Q: The target is a DUF2147 domain-containing protein from an unclassified Sphingomonas.

Target sequence: MSTGISSTTSRVTMFSLLASALLTASIAANAATAEDAILGQWRSQERGGITAFHRCGSAICGQVVDGASLRANPDLRDVKNSDKTLRSRKVKGLVVLQNFKGGPHEWKGGPLYDPDRGMGVESGTIKMIDRNTLKVTGCFARFICQSEVMTRIR

Starting binder sequence: DDEEIQSILHNLMPMGGKGIEEALSKLSPEQLRRLEAYIKRILNDADDLSDKIRRKVREILRHVEKAQ

In silico complex, binder last:
Amino acid sequence: MSTGISSTTSRVTMFSLLASALLTASIAANAATAEDAILGQWRSQERGGITAFHRCGSAICGQVVDGASLRANPDLRDVKNSDKTLRSRKVKGLVVLQNFKGGPHEWKGGPLYDPDRGMGVESGTIKMIDRNTLKVTGCFARFICQSEVMTRIR
Amino acid sequence: DDEEIQSILHNLMPMGGKGIEEALSKLSPEQLRRLEAYIKRILNDADDLSDKIRRKVREILRHVEKAQ
């Protein structure tokens, strides 16, 4: 009467490896979300124009989506530009904010261009005041600046 | 706080002489005095205005002085 050399060696503990993979995924998701907060569409509080921010290489760029002048004339051209060779280009889709780098709350870059005035500046700053509010500042020089507040649409 | 005056100056920068004269004609005497003082402060204190920006700011100053 001797039944069963019970192998107590069948206790294979294979649970150790699964716990580590779950922790790394959480960290990566948070980092990507913080850097993407500027992307999307934003409305100027003062002028009502809509700008879409997108990635352009490692930088952020902004392009014209809409505005009062575009609603009146969807085919509006860049007619106020001081460079006559640029006046025939369309305003809709025009990249007006270029090469903004930094984040997650403050970007520096340029040039900035305003087709409503036909003028641009070489440099500016975009500051995220909160998740739904940007302050865009363009300067001819350190003490010759103008700021515009934008609110998130989507 | 000079945010109003800074914005006025910023908007004058791309204008030609006729546009500057017209824009200045809409300012109050107090605004013109504040703008003159602000421009003179920039010309005295700014470290590294480019030659182009400095010439334009001086041009605007001449119009401001004439408007008074």
């Amino acid at each position: 009467m001797s039944t069963g050399i019970s192998s107590t060696t069948s206790r294979v503990t294979m649970f150790s490896l699964l716990a580590s993979a779950l922790l790394t995924a959480s960290i990566a998701a948070n980092a990507a979300t913080a850097e993407d907060a500027i992307l999307g569409q934003w409305r100027s509080q003062e002028r009502g124009g809509i700008t879409a921010f997108h990635r352009c290489g490692s930088a952020i760029c902004g392009q014209v989506v809409d505005g009062a002048s575009l609603r009146a004339n969807p085919d509006l051209r860049d007619v106020k530009n001081s460079d006559k060779t640029l006046r025939s280009r369309k305003v809709k889709g025009l990249v007006v904010l270029q090469n903004f780098k930094g984040g997650p709350h403050e970007w520096k870059g340029g040039p900035l261009y305003d087709p409503d005035r036909g003028m641009g500046v070489e440099s500016g700053t975009i500051k995220m005041i909160d998740r739904n509010t940007l302050k865009v500042t363009g300067c001819f020089a350190r003490f010759i600046c103008q700021s515009e507040v934008m609110t998130r649409i989507r | 706080d000079d945010e109003e005056i800074q914005s006025i100056l910023h908007n004058l920068m791309p204008m030609g002489g006729k546009g500057i004269e017209e824009a200045l004609s809409k300012l109050s005497p107090e605004q013109l005095r504040r703008l003159e003082a602000y421009i003179k402060r920039i010309l005295n204190d700014a470290d590294d205005l480019s030659d182009k920006i400095r010439r334009k700011v001086r041009e605007i100053l001449r119009h401001v002085e004439k408007a008074q």

A: All structures and binding effects described here come from prediction, not measurement.

Q: Is the binder mutant p.Leu9Arg predicted to bind more strongly or more weakly than the starting design, our initial template?

A: Far more weakly. In the template, Leu9 of helix 1 rests against the target's Ile144. With arginine there, no reliable bound arrangement emerges. A long, charged side chain is probably a poor substitute in a contact between hydrocarbon groups.

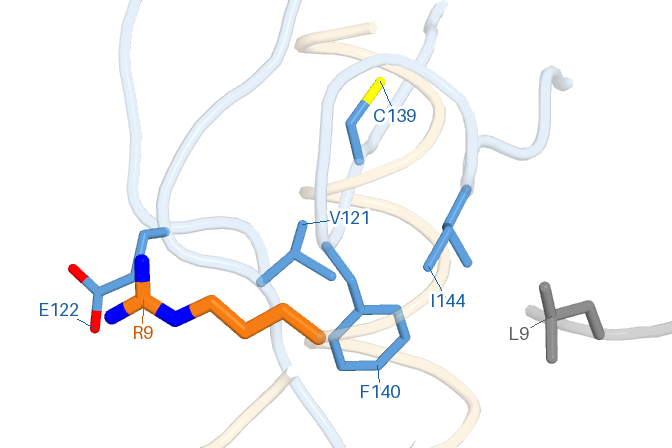
The p.Leu9Arg mutant is overlaid on the template's pose near target Phe140 and Ile144, with the old side chain gray, the new one orange and target residues blue. Throughout, dashed lines are the polar contacts of just the one model drawn; the text follows the consensus of the predictions, so the two can differ.

Q: Is complex formation predicted to be favored or disfavored by p.Ser7Leu?

A: Disfavored. The binder's Ser7, in helix 1, makes a hydrogen bond to target Gln146. Leucine still touches that glutamine, but its side chain cannot hydrogen bond, and the packing apparently does not make up the difference.

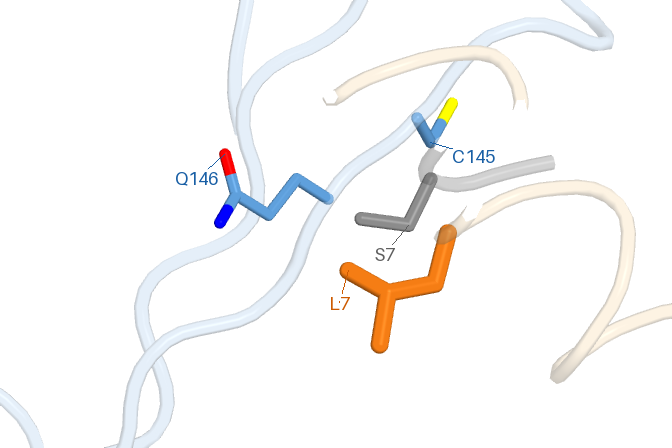
The p.Ser7Leu mutation is shown beside target Cys145 and Gln146.

Q: Does the p.Gln6Ser mutant gain or lose predicted affinity?

A: It gains, and becomes the template. Gln6, in helix 1, packs against target Phe143, Ile144 and Cys145 and hydrogen bonds to the backbone of the latter two. Serine gives up the packing and bonds to the backbone of Phe143 and Cys145. The binder's Ser7 also gains a backbone-to-backbone hydrogen bond with Cys145, and its Tyr38 now packs against Phe143. The shorter side chain may let the helix settle closer to the target strand.

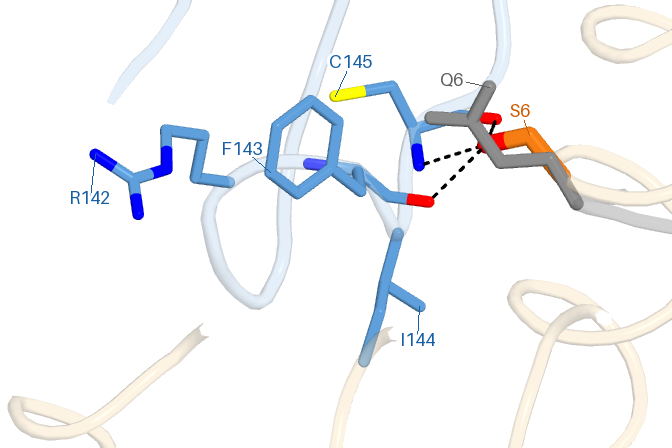
The p.Gln6Ser mutation is shown with target Phe143, Ile144 and Cys145.

Q: Which describes the p.Asp45Ile mutant in the predictions, a stronger binder than this template or a weaker one?

A: A much weaker one. The binder's Asp45, in helix 3, has no lasting contact with the target, yet the mutant cannot be placed on the target with confidence. The contacts do not explain this. One possibility is that a branched, hydrophobic residue disturbs the binder's own structure near the end of that helix.

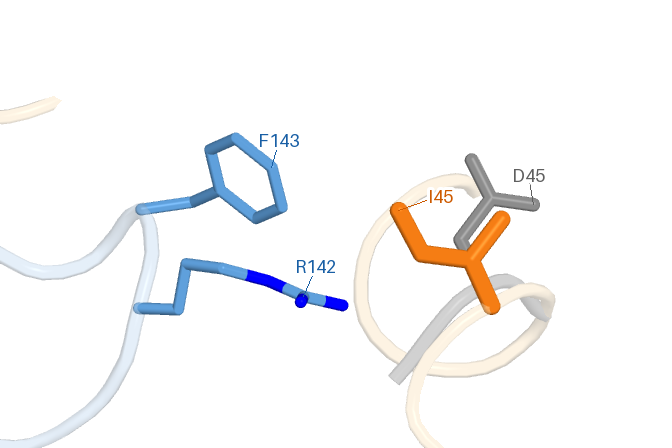
The p.Asp45Ile mutant is overlaid on the template's pose near target Arg142 and Phe143.

Q: Does p.Tyr38Phe favor or disfavor the modelled complex?

A: It disfavors it. Tyr38, in the binder's helix 3, both packs against target Phe143 and hydrogen bonds to its backbone. Phenylalanine keeps the packing but lacks the hydroxyl for that bond. Elsewhere, binder His10 gains a bond to the backbone of target Gly138, while binder Asn11 loses its bond to target Arg117. The missing hydroxyl is the most direct explanation.

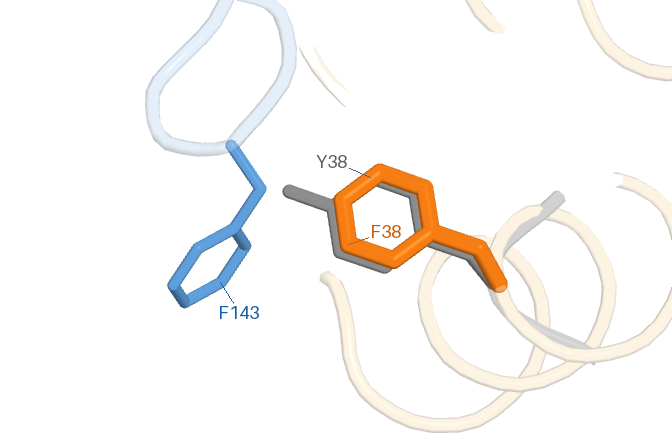
The p.Tyr38Phe mutation is shown next to target Phe143.

Q: Is affinity expected to rise or fall with p.Ile53Val?

A: Neither; it stays about the same. Ile53, in the binder's helix 4, leans on target Phe140, whereas the shorter valine only grazes Phe140 and Ile144. Binder Asp48 picks up a hydrogen bond to the backbone of target Arg142. Either the lost packing matters little or that bond offsets it. The template keeps isoleucine.

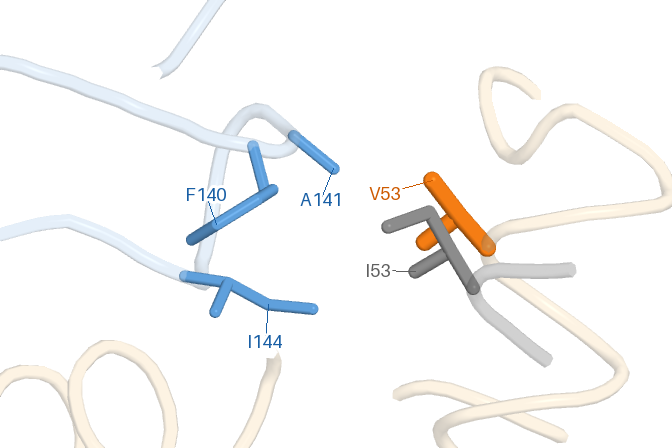
The p.Ile53Val mutation is shown with target Phe140, Ala141 and Ile144.

Q: Does p.Ser6Lys make a stronger or a weaker predicted binder?

A: A far weaker one. Ser6's hydrogen bonds to the backbone of target Phe143 and Cys145 disappear, and lysine merely brushes Cys145. Binder Ser7 loses its backbone bond to Cys145, and binder Glu3 its salt bridge with target Lys135, although binder Ala46 gains packing on Phe143. Together with the glutamine result, this suggests that long side chains hold helix 1 away from the strand.

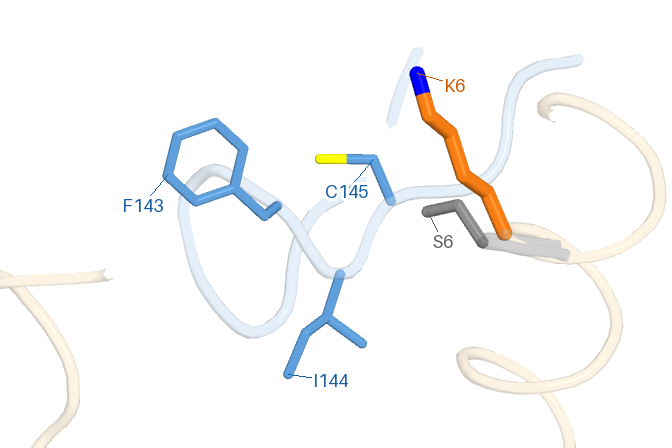
The p.Ser6Lys mutation is shown with target Phe143, Ile144 and Cys145.

Q: Is binding predicted to be favored or disfavored by p.Tyr38Ile?

A: Disfavored. Isoleucine cannot make the tyrosine's hydrogen bond to the backbone of target Phe143, and it hardly reaches that residue at all. Binder Asn11 also loses a hydrogen bond to target Gln146. Hydrophobic character alone seems insufficient at this position.

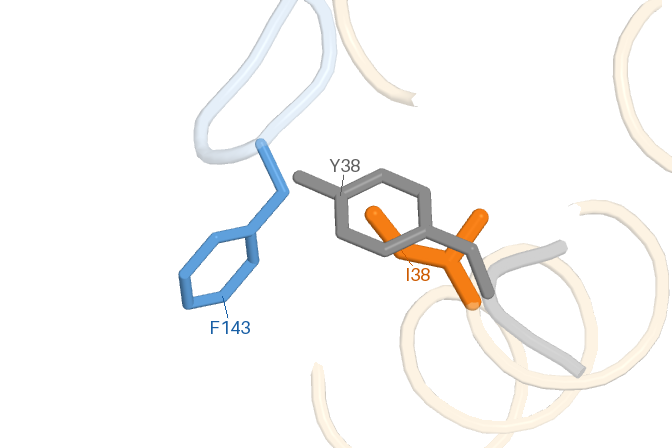
The p.Tyr38Ile mutation is shown next to target Phe143.

Q: Does the p.Pro14Phe mutant lose or gain affinity in the predictions?

A: It gains affinity and is carried forward as the template. Pro14, in helix 1, touches only target Met119, whereas phenylalanine spreads across Arg117, Met119, Gly120 and Phe140. The ring probably covers surface that proline leaves exposed, and removing proline may also suit the helix.

Other contacts shift too. Binder His10 trades its hydrogen bond to target Gln146 for one to the Gly138 backbone, and binder Met13 leaves target Ile144. Binder Asp48 now packs on target Ala141 and bonds to the Arg142 backbone.

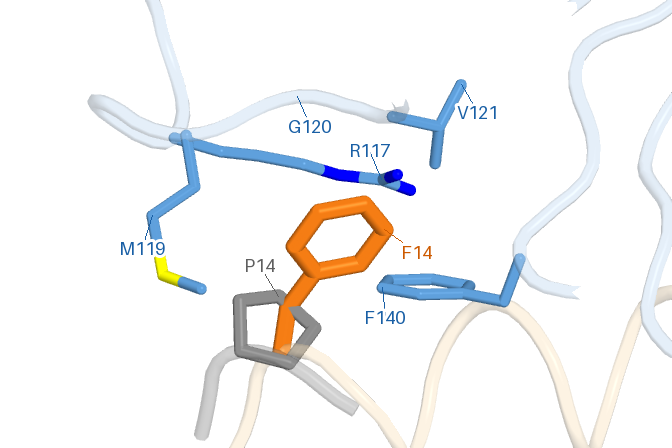
The p.Pro14Phe mutation is shown among target Arg117, Met119, Gly120 and Phe140.

Q: Is the p.His10Phe mutant expected to be a stronger or a weaker binder than that template?

A: A stronger one, so it takes over as the template. His10, in helix 1, packs against target Phe140, Ile144, Cys145 and Gln146 and bonds to the Gly138 backbone. Phenylalanine forfeits the bond but keeps the packing and extends it to Arg117, Val121, Gly138 and Cys139. A larger, nonpolar ring seems to fill this largely hydrophobic site more completely.

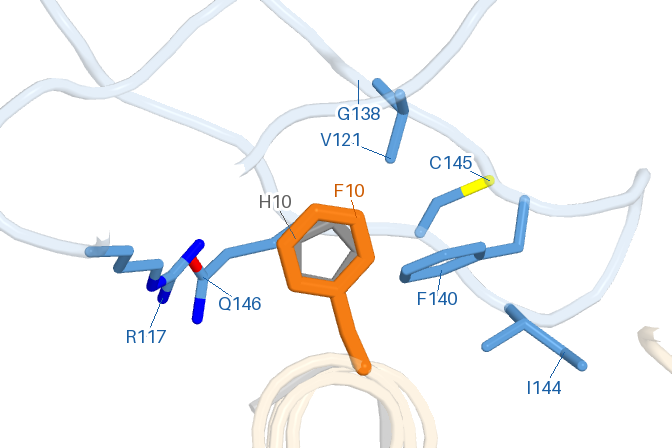
The p.His10Phe mutation is shown among target Arg117, Val121, Gly138, Phe140, Ile144, Cys145 and Gln146.

Q: Does p.Glu3Ser help or hinder complex formation in the model?

A: Neither, to any clear degree, and the template stays. Glu3, at the start of the binder's helix 1, now only skims target Lys135 and Ser147, and serine makes no lasting contact. A salt bridge appears between binder Asp47 and target Arg142, with no net benefit. Glu3 appears to be peripheral in this template.

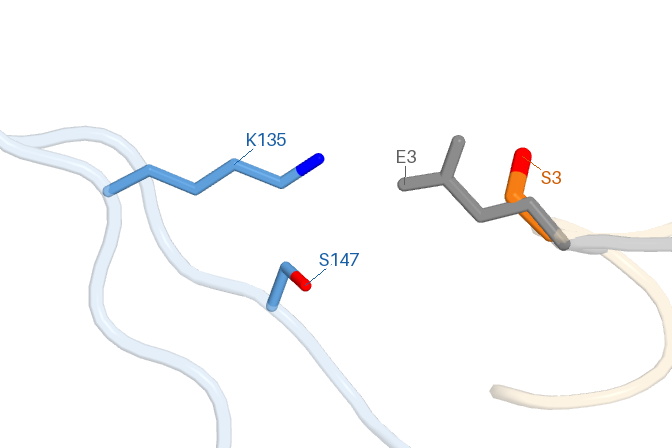
The p.Glu3Ser mutation is shown with target Lys135 and Ser147.

Q: Does predicted affinity go up or down with p.Tyr38Lys?

A: Down. Lysine makes only glancing contact with target Phe143, replacing neither the tyrosine's packing nor its hydrogen bond. Binder Ser6 also loses its bond to the Phe143 backbone, and binder Asp48 loses hold of target Ala141 and Arg142. Every replacement for Tyr38 gives up its bond to the target backbone, which suggests that a hydroxyl held out on a rigid ring is what suits this spot.

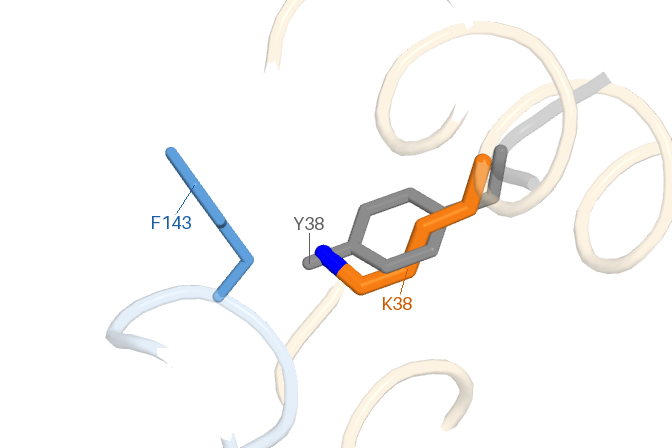
The p.Tyr38Lys mutation is shown next to target Phe143.

Q: Is the p.Asp47Ala mutant modelled as a stronger or a weaker binder?

A: Neither; it is roughly equivalent, and is not adopted. Position 47 lies in the binder loop between helices 3 and 4, and neither aspartate nor alanine contacts the target consistently. Neighboring Asp48 stops packing on target Ala141, at no evident cost.

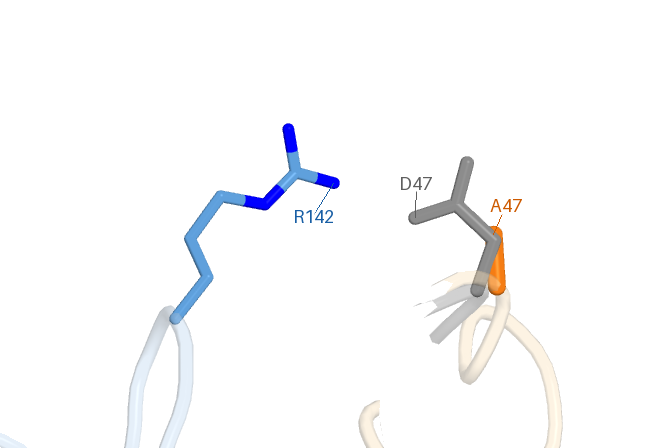
The p.Asp47Ala mutation is shown near target Arg142.

Q: Is the predicted complex favored or disfavored by p.Phe10Leu?

A: Disfavored. Leucine retains the contacts with target Phe140, Ile144, Cys145 and Gln146, but loses those with Arg117, Val121, Gly138 and Cys139. Binder Asp48 also slips off target Ala141. Leucine is hydrophobic, but presumably lacks the size and flat shape needed to span the site.

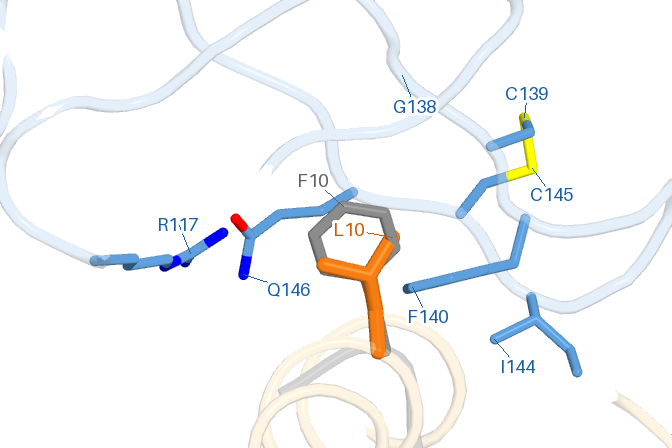
The p.Phe10Leu mutation is shown among target Arg117, Gly138, Cys139, Phe140, Ile144, Cys145 and Gln146.

Q: Is the p.Asp48Asn mutant expected to lose or gain affinity?

A: Neither, so the template keeps aspartate. Asp48, in the same binder loop as Asp47, packs on target Ala141 and hydrogen bonds to the Arg142 backbone. Asparagine holds neither contact steadily, which suggests that both contribute little. A contact visible in a model need not be an important one.

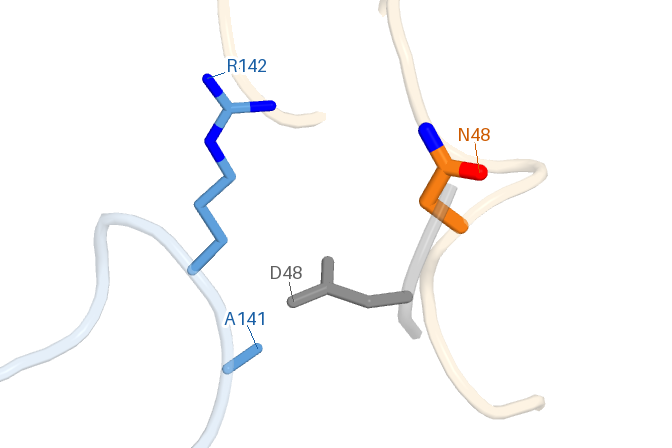
The p.Asp48Asn mutation is shown with target Ala141 and Arg142.

Q: Is the p.Asp47Tyr mutant a stronger or a weaker binder by prediction?

A: It is about level with the template, which stays in place. Despite its size, tyrosine finds no lasting target contact, just as aspartate has none. Binder Asp48 loses its contacts with target Ala141 and Arg142, again without a clear penalty. Extra bulk seems to bring nothing when it has no surface to rest on.

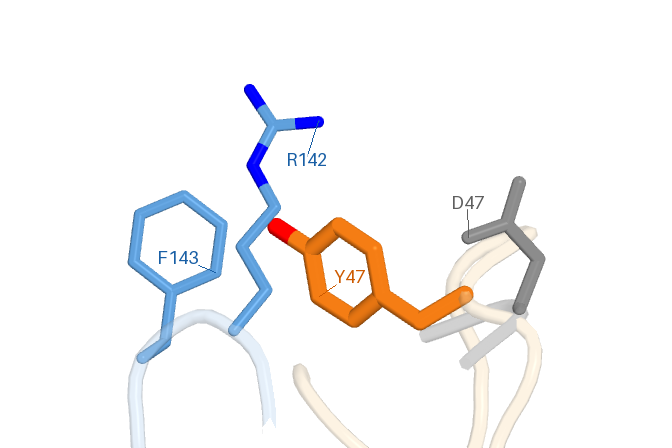
The p.Asp47Tyr mutation is shown near target Arg142 and Phe143.

Q: Is complex formation expected to be favored or disfavored by p.Phe10Asn?

A: Strongly disfavored. Asparagine still touches target Phe140, Ile144, Cys145 and Gln146, and even adds a hydrogen bond to the Ile144 backbone, but it loses Arg117, Val121, Gly138 and Cys139. Leucine packs on the same residues and suffers less, so burying a polar amide in this hydrophobic site probably adds to the cost of being too small.

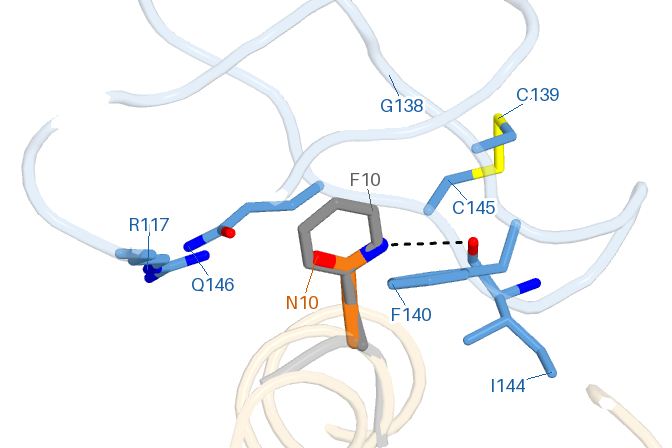
The p.Phe10Asn mutation is shown among target Arg117, Gly138, Cys139, Phe140, Ile144, Cys145 and Gln146.

Q: Does p.Ala46Ser raise or lower predicted affinity?

A: Neither noticeably, and the template is retained. Position 46 is in the binder loop after helix 3, where neither alanine nor serine keeps up a contact with the target. The added hydroxyl finds no target partner, and the loss of binder Asp48's packing on target Ala141 seems unimportant.

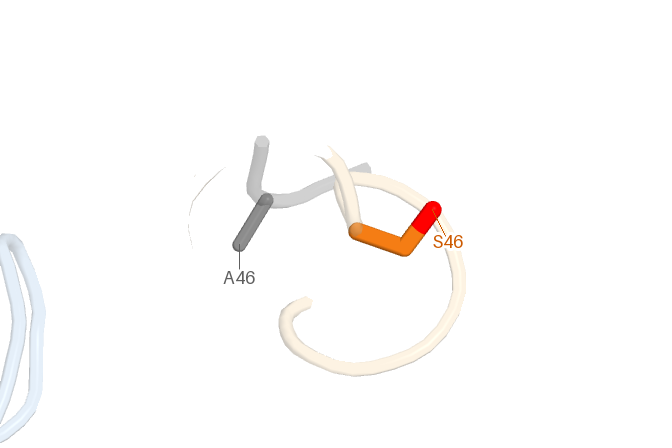
The p.Ala46Ser mutation is shown with the old binder overlaid on the new pose and no target residue close enough to draw.

Q: Which design is best overall?

A: The template carrying p.Gln6Ser, p.Pro14Phe and p.His10Phe. It is predicted to bind far better than the starting design, and its interface is modelled with confidence.

Final binder sequence: DDEEISSILFNLMFMGGKGIEEALSKLSPEQLRRLEAYIKRILNDADDLSDKIRRKVREILRHVEKAQ

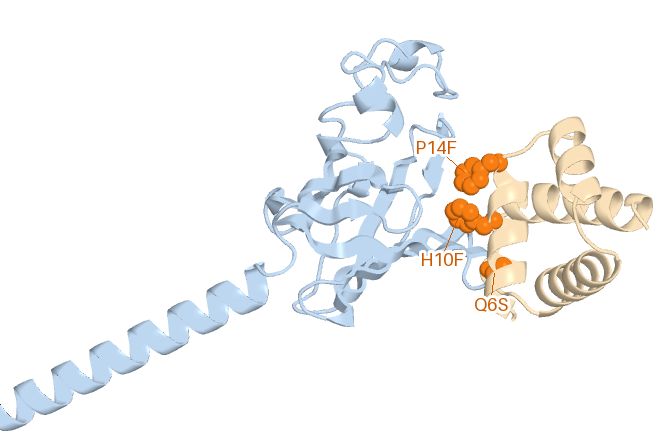
The whole final complex is shown with the target pale blue, the binder pale orange and the side chains that differ from the start as orange spheres.

Q: What does this target want from a binder?

A: The predictions favor a helix that lays aromatic rings on the target's strands around Phe140. Binder Phe10 spans the site from target Arg117 and Val121 to Ile144 and Gln146, while binder Phe14 covers Met119, Gly120 and their neighbors. Binder Leu9 adds a hydrophobic contact with target Ile144. The binder's Met13 and Ile53 rest on target Phe140, and its Ile42 on Phe143 and Ile144, though of these only Ile53 is varied, and it tolerates valine.

Around that core, the predictions favor well-placed hydroxyls on the binder: a compact Ser6 for the backbone of target Phe143 and Cys145, Ser7 for Gln146, and Tyr38 for both packing and hydrogen bonding at Phe143. Binder Asn11, which is not varied, bonds to target Arg117 and Gln146.

They disfavor long side chains at binder position 6, leucine at 7, arginine at 9, smaller or polar residues at 10, and the loss of tyrosine at 38. Isoleucine at 45 is also strongly disfavored, even though Asp45 makes no lasting target contact. The mutations at position 3 and loop positions 46 to 48 make little predicted difference.